# Mutating a nanobody against a DUF5104 protein

The target was a DUF5104 domain-containing protein from Eubacteriales, possibly a single domain of it: MFSQNSKKDIEDINKQISSFFEFIDGDIQEYSGDCASSSENNNGNKRIELDGMYHISTSKNEYYLNFYMVYKADDVPSDIGLSKIEIATEQTVNRENFMWDTSENGIFVVRE

The starting binder was a nanobody (VHH): EVQLVESGGGLVQAGGSLRLSCVASGITISNKIMAWYRQPPGNERDWVATIFLSSTLYADSVKGRFTVSRDNAKNTLYLQMNSLEPEDTATYYCWDKRRDIWGQGTLVTVSS

Predicted structure:
Amino acid sequence: MFSQNSKKDIEDINKQISSFFEFIDGDIQEYSGDCASSSENNNGNKRIELDGMYHISTSKNEYYLNFYMVYKADDVPSDIGLSKIEIATEQTVNRENFMWDTSENGIFVVRE
Amino acid sequence: EVQLVESGGGLVQAGGSLRLSCVASGITISNKIMAWYRQPPGNERDWVATIFLSSTLYADSVKGRFTVSRDNAKNTLYLQMNSLEPEDTATYYCWDKRRDIWGQGTLVTVSS
């Protein structure tokens, strides 16, 4: 389930997914990382979010992946779902002026 | 209101050390993806280091010389900078990835 705040037509989402998985080259050999939930309660209205950050080693390359999703949002149900998952190579992360995407566009984002 | 306030910058001779602090208010940083960036004079911001839970990541240019850490009781992020070089001269910013919130920055000048 995708967050309604990251709205794209179904054709665009399919292209994002295809590009995202085609970007990963080689066989996965190791991965490490973690995810964390955070929660708040505002007068009985709960919000639960998940952040994750992973390093992935394949036979061909090294990648950093992060995601953000909203599991529960009583005040803003349209936020619920996967908001973004991003991937970049280690080389890209180390480039001058690199930043992860902070826009509301795109759910599956390849950073080249 | 969420605020990040950096401090600890100053003038230091090459080979020296400095510890930067970023005090957060309005959010709890212990379970957030937090980062340090730097902006050399006349240039764009460059990634320096990221911390998430027990995981730390460093740009190649600072690996082995800089250490990111946090003190959860003080809600404060740190950057320990050792073996400073003139190329480390920059304004250093802390960043909350999810909220896309930056501090005002603290200037570090490394003289030869």

Residues are numbered sequentially along each chain, not by an antibody scheme. Every structure and binding outcome here was computed, and none was measured.

The site combined a strand surface, including target D34 to S38, E49, D51 to M53, Y64, N66 and Y68, with a short helix at V93 and N94 and the loop that follows it. The nanobody's three CDRs met the strands, while its framework and part of CDR3 lay against the helix and loop. Each round mutated the baseline, meaning the best binder so far.

## Round 1: F52S

Binder F52, in CDR2, lay across target C35, A36, D51, G52 and M53. With F52S installed, the nanobody was predicted to be an inferior binder, and the baseline stood.

The variant could not be placed reliably. Small residues such as alanine and glycine leave a shallow surface that a flat ring can cover, and serine was probably too short and polar to do so.

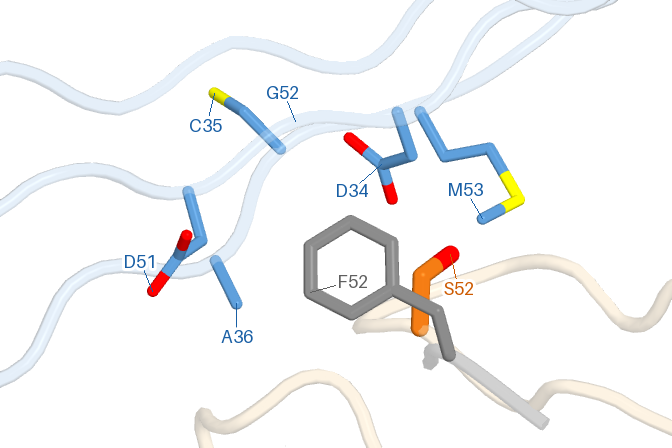
F52S beside target D34 to A36 and D51 to M53, with the old side chain gray, the new one orange and target residues blue. In every panel, a dashed line is a polar contact in that particular model; the discussion ignores those that don't recur across predictions.

## Round 2: T50G

Binder T50, also in CDR2, rested against target M53. With T50G, the computed association was disfavored relative to the baseline, so threonine stayed.

No dependable pose emerged. Glycine may have left a gap beside the methionine, or loosened the binder strand leading to F52.

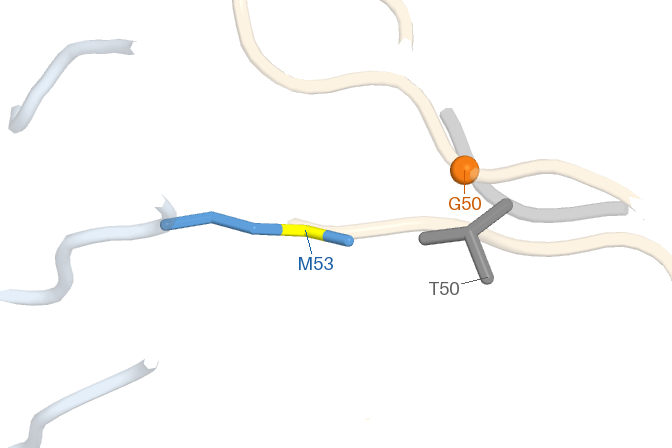
T50G with target M53.

## Round 3: K97L

In CDR3, binder K97 hydrogen-bonded to target N66 and leaned on target W100. With K97L in place, the binder appeared in the prediction to outbind the baseline, and it became the new one.

Leucine kept the tryptophan contact. Binder R98 took over the hydrogen bond to N66 and added one to the backbone of target F67, while losing its salt bridge to target E49. Leucine plausibly supplied the nonpolar surface of lysine without the cost of burying a charge.

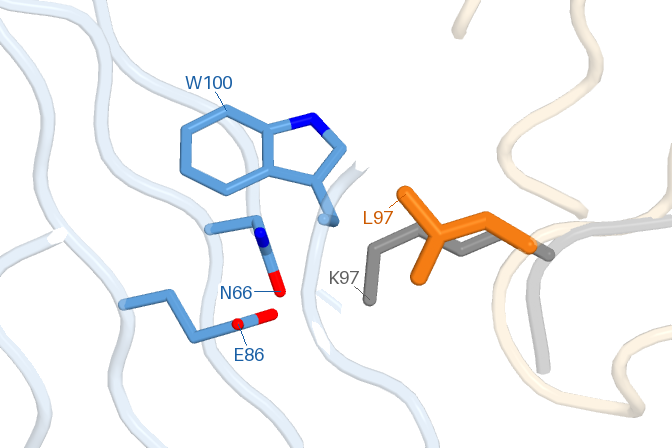
K97L with target N66, E86 and W100.

## Round 4: A59Q/L97I/R98V

Binder A59 grazed target N94, and L97 touched target W100. Binder R98 formed a salt bridge with target D51, hydrogen-bonded to N66 and the F67 backbone, and lay against Y68. The model indicated that A59Q/L97I/R98V greatly weakened the interface, and the set was dropped.

The pose was uncertain. Valine cannot make arginine's polar contacts, and adjacent β-branched residues may have strained CDR3, but no single mutation could be blamed.

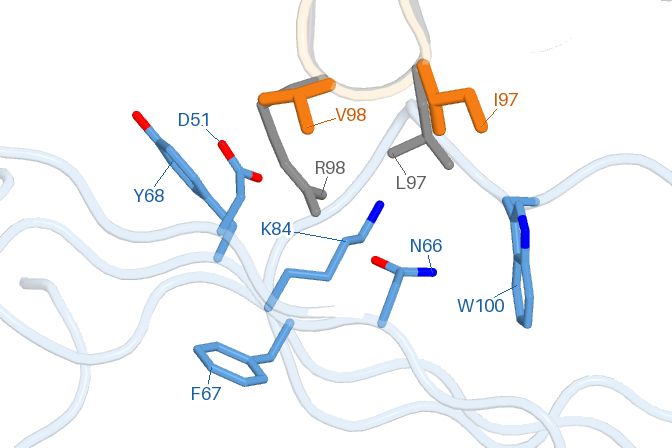
L97I and R98V, superimposed on the baseline pose, with target D51, N66, F67, Y68 and W100.

## Round 5: K32R/I33Q/R98G

In CDR1, binder K32 only brushed target S38, and I33 touched target M53. Binder R98 still engaged target D51, N66, F67 and Y68. Upon K32R/I33Q/R98G, the complex was predicted to form more readily, and all three mutations entered the baseline.

The pose shifted. R32 hydrogen-bonded to target S38 and formed a salt bridge with E49, while Q33 lay against target D51, M53 and N66, hydrogen-bonding to the last. G98 scarcely reached target Y68. In the framework, W47 gained contact with target F98 and W100, while Y37 and D46 lost hydrogen bonds to the target loop's backbone. CDR1 seemed to have taken over the polar work of R98, although the gain belonged to the set as a whole.

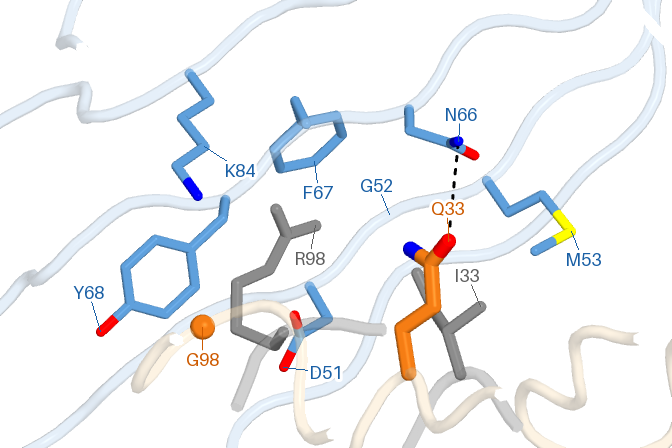
I33Q and R98G with target D51, M53, N66, F67 and Y68.

## Round 6: N31L

Binder N31, in CDR1, sat against target A36 and hydrogen-bonded to the backbone of S37. After N31L, the binder showed a large loss in predicted affinity, and asparagine was retained.

No convincing complex was found. A leucine side chain cannot hydrogen-bond, so it probably left a backbone group on the target strand without a partner.

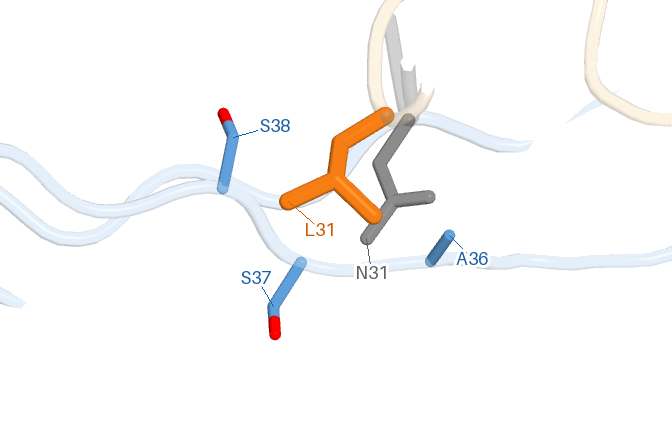
N31L, superimposed on the baseline pose, with target A36, S37 and S38.

## Round 7: F52W

Binder F52 now covered target D34 to A36 and D51 to M53. With F52W installed, the nanobody was predicted to be a far inferior binder, so phenylalanine stayed.

Its placement was unreliable. Aromatic character alone was apparently insufficient. Taken with the serine result, this suggested a patch that fitted phenylalanine closely, with little room for the larger indole.

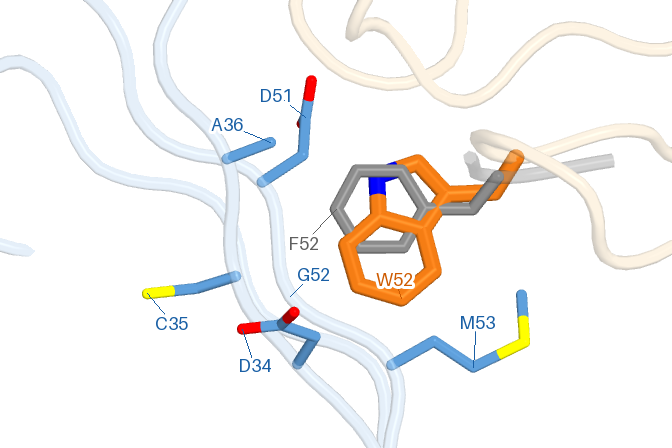
F52W with target D34 to A36 and D51 to M53.

## Round 8: I27S/L57F/R99K

Binder I27 skimmed target E40, and L57 in CDR2 touched target Y64. Binder R99 by now formed salt bridges with target E40 and E49, while lying against the like-charged R47. With I27S/L57F/R99K, the computed association was strongly disfavored, and the baseline was unchanged.

No pose could be trusted. Lysine keeps the charge but may span two carboxylates less well than arginine. Crowding at position 57 or a less well supported CDR1 could equally have contributed.

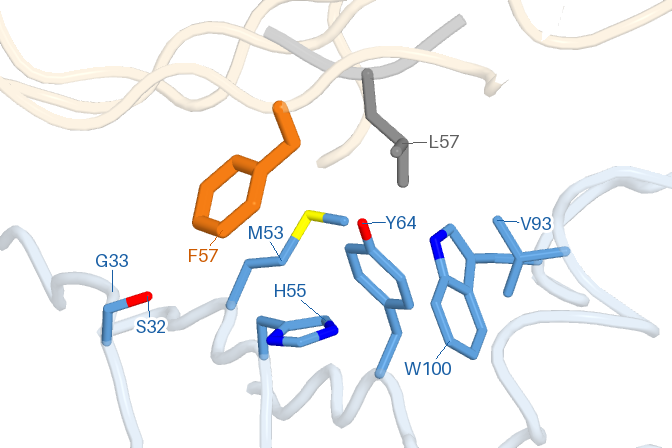
L57F with target M53, H55, Y64, V93 and W100.

## Round 9: G98K

Binder G98 made only glancing contact with target Y68. With G98K in place, the binder appeared in the prediction to fall far short of the baseline, and glycine was kept.

The variant had no well-defined pose, and the contacts did not explain why, since arginine had occupied this position earlier. Perhaps the shifted arrangement with R32 and Q33 depended on glycine's small size or backbone freedom.

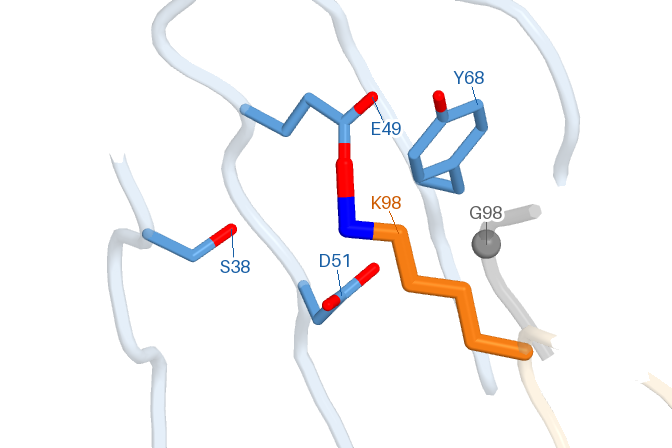
G98K with target S38, E49, D51 and Y68.

## Round 10: T28K/L97D/G98Y

Binder T28 lay at the fringe of the site by target E40. Binder L97 now rested on target Y68, which G98 just reached. The model indicated that T28K/L97D/G98Y severely weakened the interface, and none was kept.

The binding mode was unresolved. Aspartate would replace a nonpolar contact with negative charge on an already acidic face, and tyrosine would add bulk next door. Their effects could not be separated from each other or from T28K.

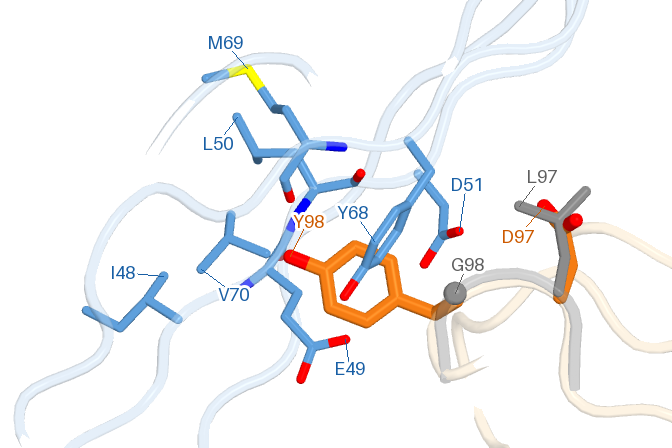
L97D and G98Y, superimposed on the baseline pose, with target E49, D51 and Y68.

## Round 11: R32Y/Q33E/R99P

Binder R32 engaged target S38 and E49, Q33 met target D51, M53 and N66, and R99 bridged target E40 and E49. Upon R32Y/Q33E/R99P, the complex was predicted to form much less readily, so the baseline held.

No credible pose resulted. The set removed both arginines facing the acidic patch and put a carboxylate near target D51, making charge mismatch a likely cause. Proline may also have distorted CDR3.

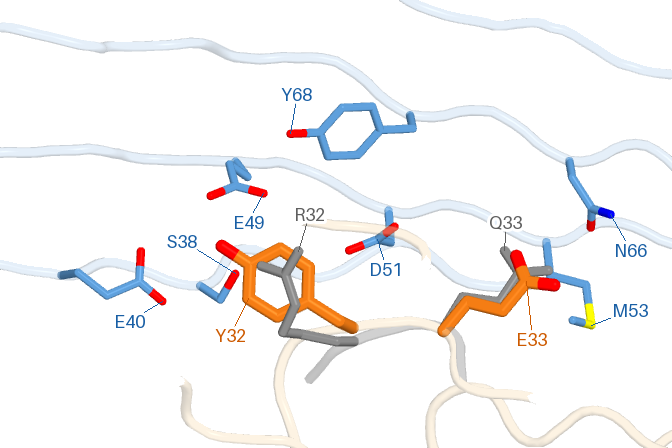
R32Y and Q33E, superimposed on the baseline pose, with target S38, E49, D51, M53 and N66.

## Round 12: W95N

Binder W95, at the base of CDR3, lay against target D101. After W95N, the binder showed a loss in predicted affinity, and tryptophan stayed.

Asparagine only grazed target T102. Binder W47 lost its contact with target W100, and binder D96 came near the like-charged target D51. New contacts from binder R45 to target M99 and binder D100 to target T102 did not make up for this. The large ring probably helped seat the target loop against the framework.

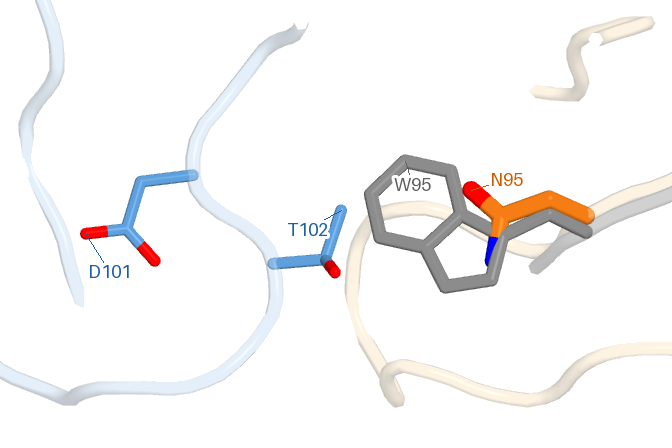
W95N with target D101 and T102.

## Round 13: D100H

Binder D100, in CDR3, sat close to another carboxylate, target D101. With D100H installed, the nanobody was predicted to be a far superior binder, and it became the baseline.

Histidine lay against target E104 and hydrogen-bonded to it, while binder Q33 lost its hydrogen bond to target N66. The gain plausibly came from removing a negative charge beside an acidic loop, from the new contact, or from both.

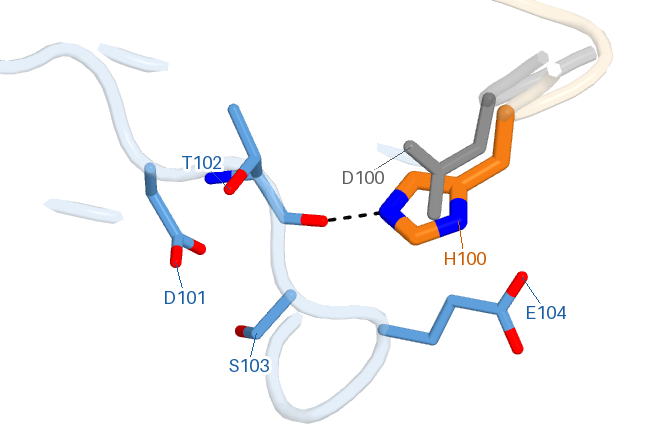
D100H with target D101, T102, S103 and E104.

## Round 14: H100L

Binder H100 touched target E104 and shared a hydrogen bond with it. With H100L, the computed association was on par with the baseline, which kept its histidine.

Leucine rested against target S103 and E104, and binder Q33 gained a backbone hydrogen bond with target D51. The histidine's hydrogen bond therefore looked dispensable. Losing the aspartate's charge while offering some surface to the loop probably mattered more.

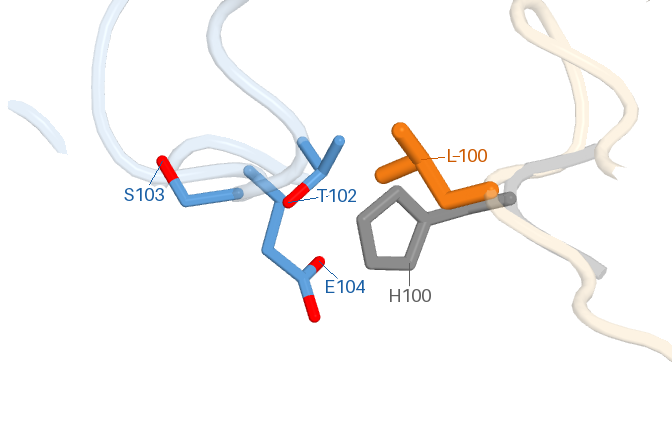
H100L with target T102, S103 and E104.

## Round 15: R32K/G98R/H100N

Binder R32 paired with target E49, G98 skimmed target Y68, and H100 held target E104. With R32K/G98R/H100N in place, the binder appeared in the prediction to underperform the baseline by a wide margin, and the set was discarded.

The pose shifted. R98 recovered its earlier contacts with target D51, N66, F67 and Y68, and binder Q33 hydrogen-bonded to target D51, N66 and the G52 backbone. However, K32 lacked the salt bridge, N100 touched target T102 instead of E104, and binder N31 and Y37 lost contact with target A36 and T102, respectively. The added central hydrogen bonds apparently did not offset the losses around them, though no mutation was isolated.

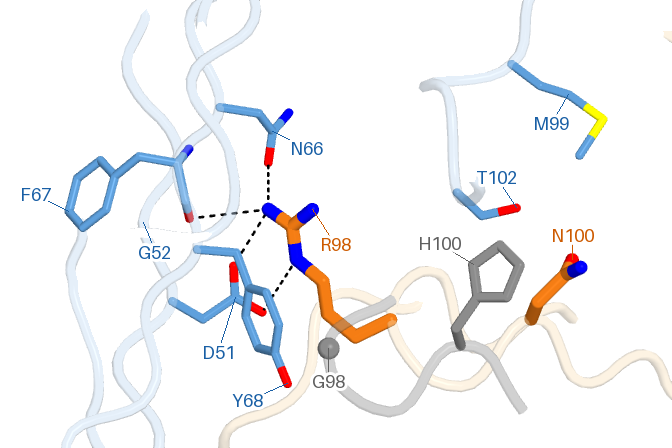
G98R and H100N with target D51, N66, F67, Y68 and T102.

## Round 16: L57I/G98I/R99Q

Binder L57 lay against target M53 and Y64, G98 remained at the edge of target Y68, and R99 paired with target E40 and E49. The model indicated that L57I/G98I/R99Q sharply weakened the interface, so the baseline stood.

The complex could not be modelled with confidence. Glutamine cannot form salt bridges, and the isoleucines would reshape one contact and constrain the backbone at another. Any of these could have been responsible.

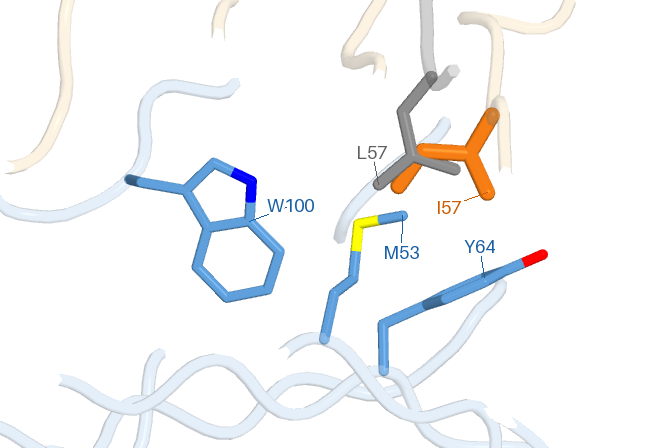
L57I with target M53, Y64 and W100.

## Round 17: F52R

Binder F52 still spanned target D34 to A36 and D51 to M53. Upon F52R, the complex was predicted to form far less readily, and phenylalanine remained.

No reliable pose was obtained, even though target D34 and D51 offered potential partners for arginine. As with serine and tryptophan, the likeliest problem was a poor fit to this shallow patch.

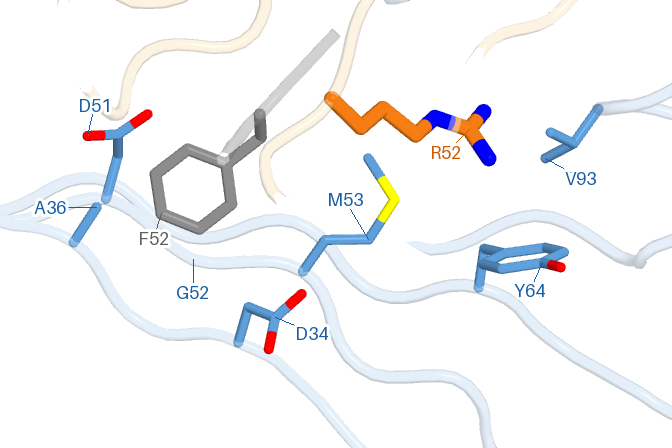
F52R with target D34, A36, D51, G52 and M53.

## The best design and what the target wants

The best design came from round 13 and carried K32R/I33Q/K97L/R98G/D100H: EVQLVESGGGLVQAGGSLRLSCVASGITISNRQMAWYRQPPGNERDWVATIFLSSTLYADSVKGRFTVSRDNAKNTLYLQMNSLEPEDTATYYCWDLGRHIWGQGTLVTVSS

It was predicted to bind far better than the starting nanobody, with a confidently modelled interface.

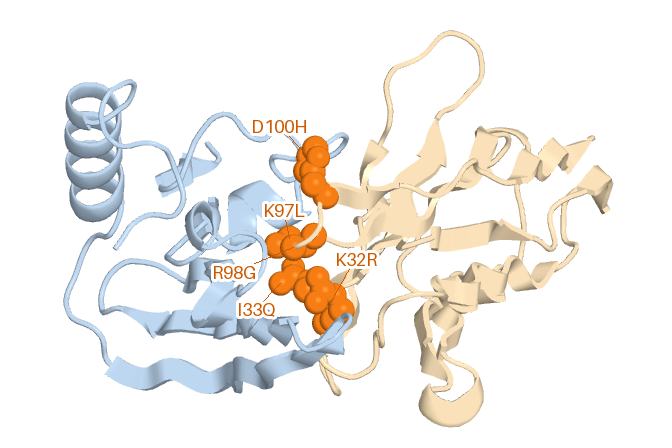
The whole final complex, with the target pale blue, the binder pale orange and side chains that differ from the start as orange spheres.

On the target's strands, the predictions favored phenylalanine at binder position 52, over the patch around A36 and G52, and disfavored smaller, larger and charged replacements. They also favored asparagine at 31 for the target S37 backbone, and threonine over glycine at 50. Leucine suited binder position 97, ending up against target Y68, while binder L57 covered target M53 and Y64.

Toward target E40 and E49, the favored arrangement had arginines at binder positions 32 and 99, with a neutral glutamine at 33 beside target D51 and N66. These, like L57, were only ever changed in combination, so their individual importance was less certain. Once R32 and Q33 were present, every variant that replaced binder G98 was predicted to do much worse, although only lysine was tested alone.

Along the target's loop, the modelled interface rested on binder aromatics Y37, W47, W95 and W102, of which only W95 was tested. At binder position 100, histidine and leucine served about equally. The predictions argued against negative charge facing target D101, against shrinking W95, and against adding a positive residue merely because a target carboxylate lay nearby.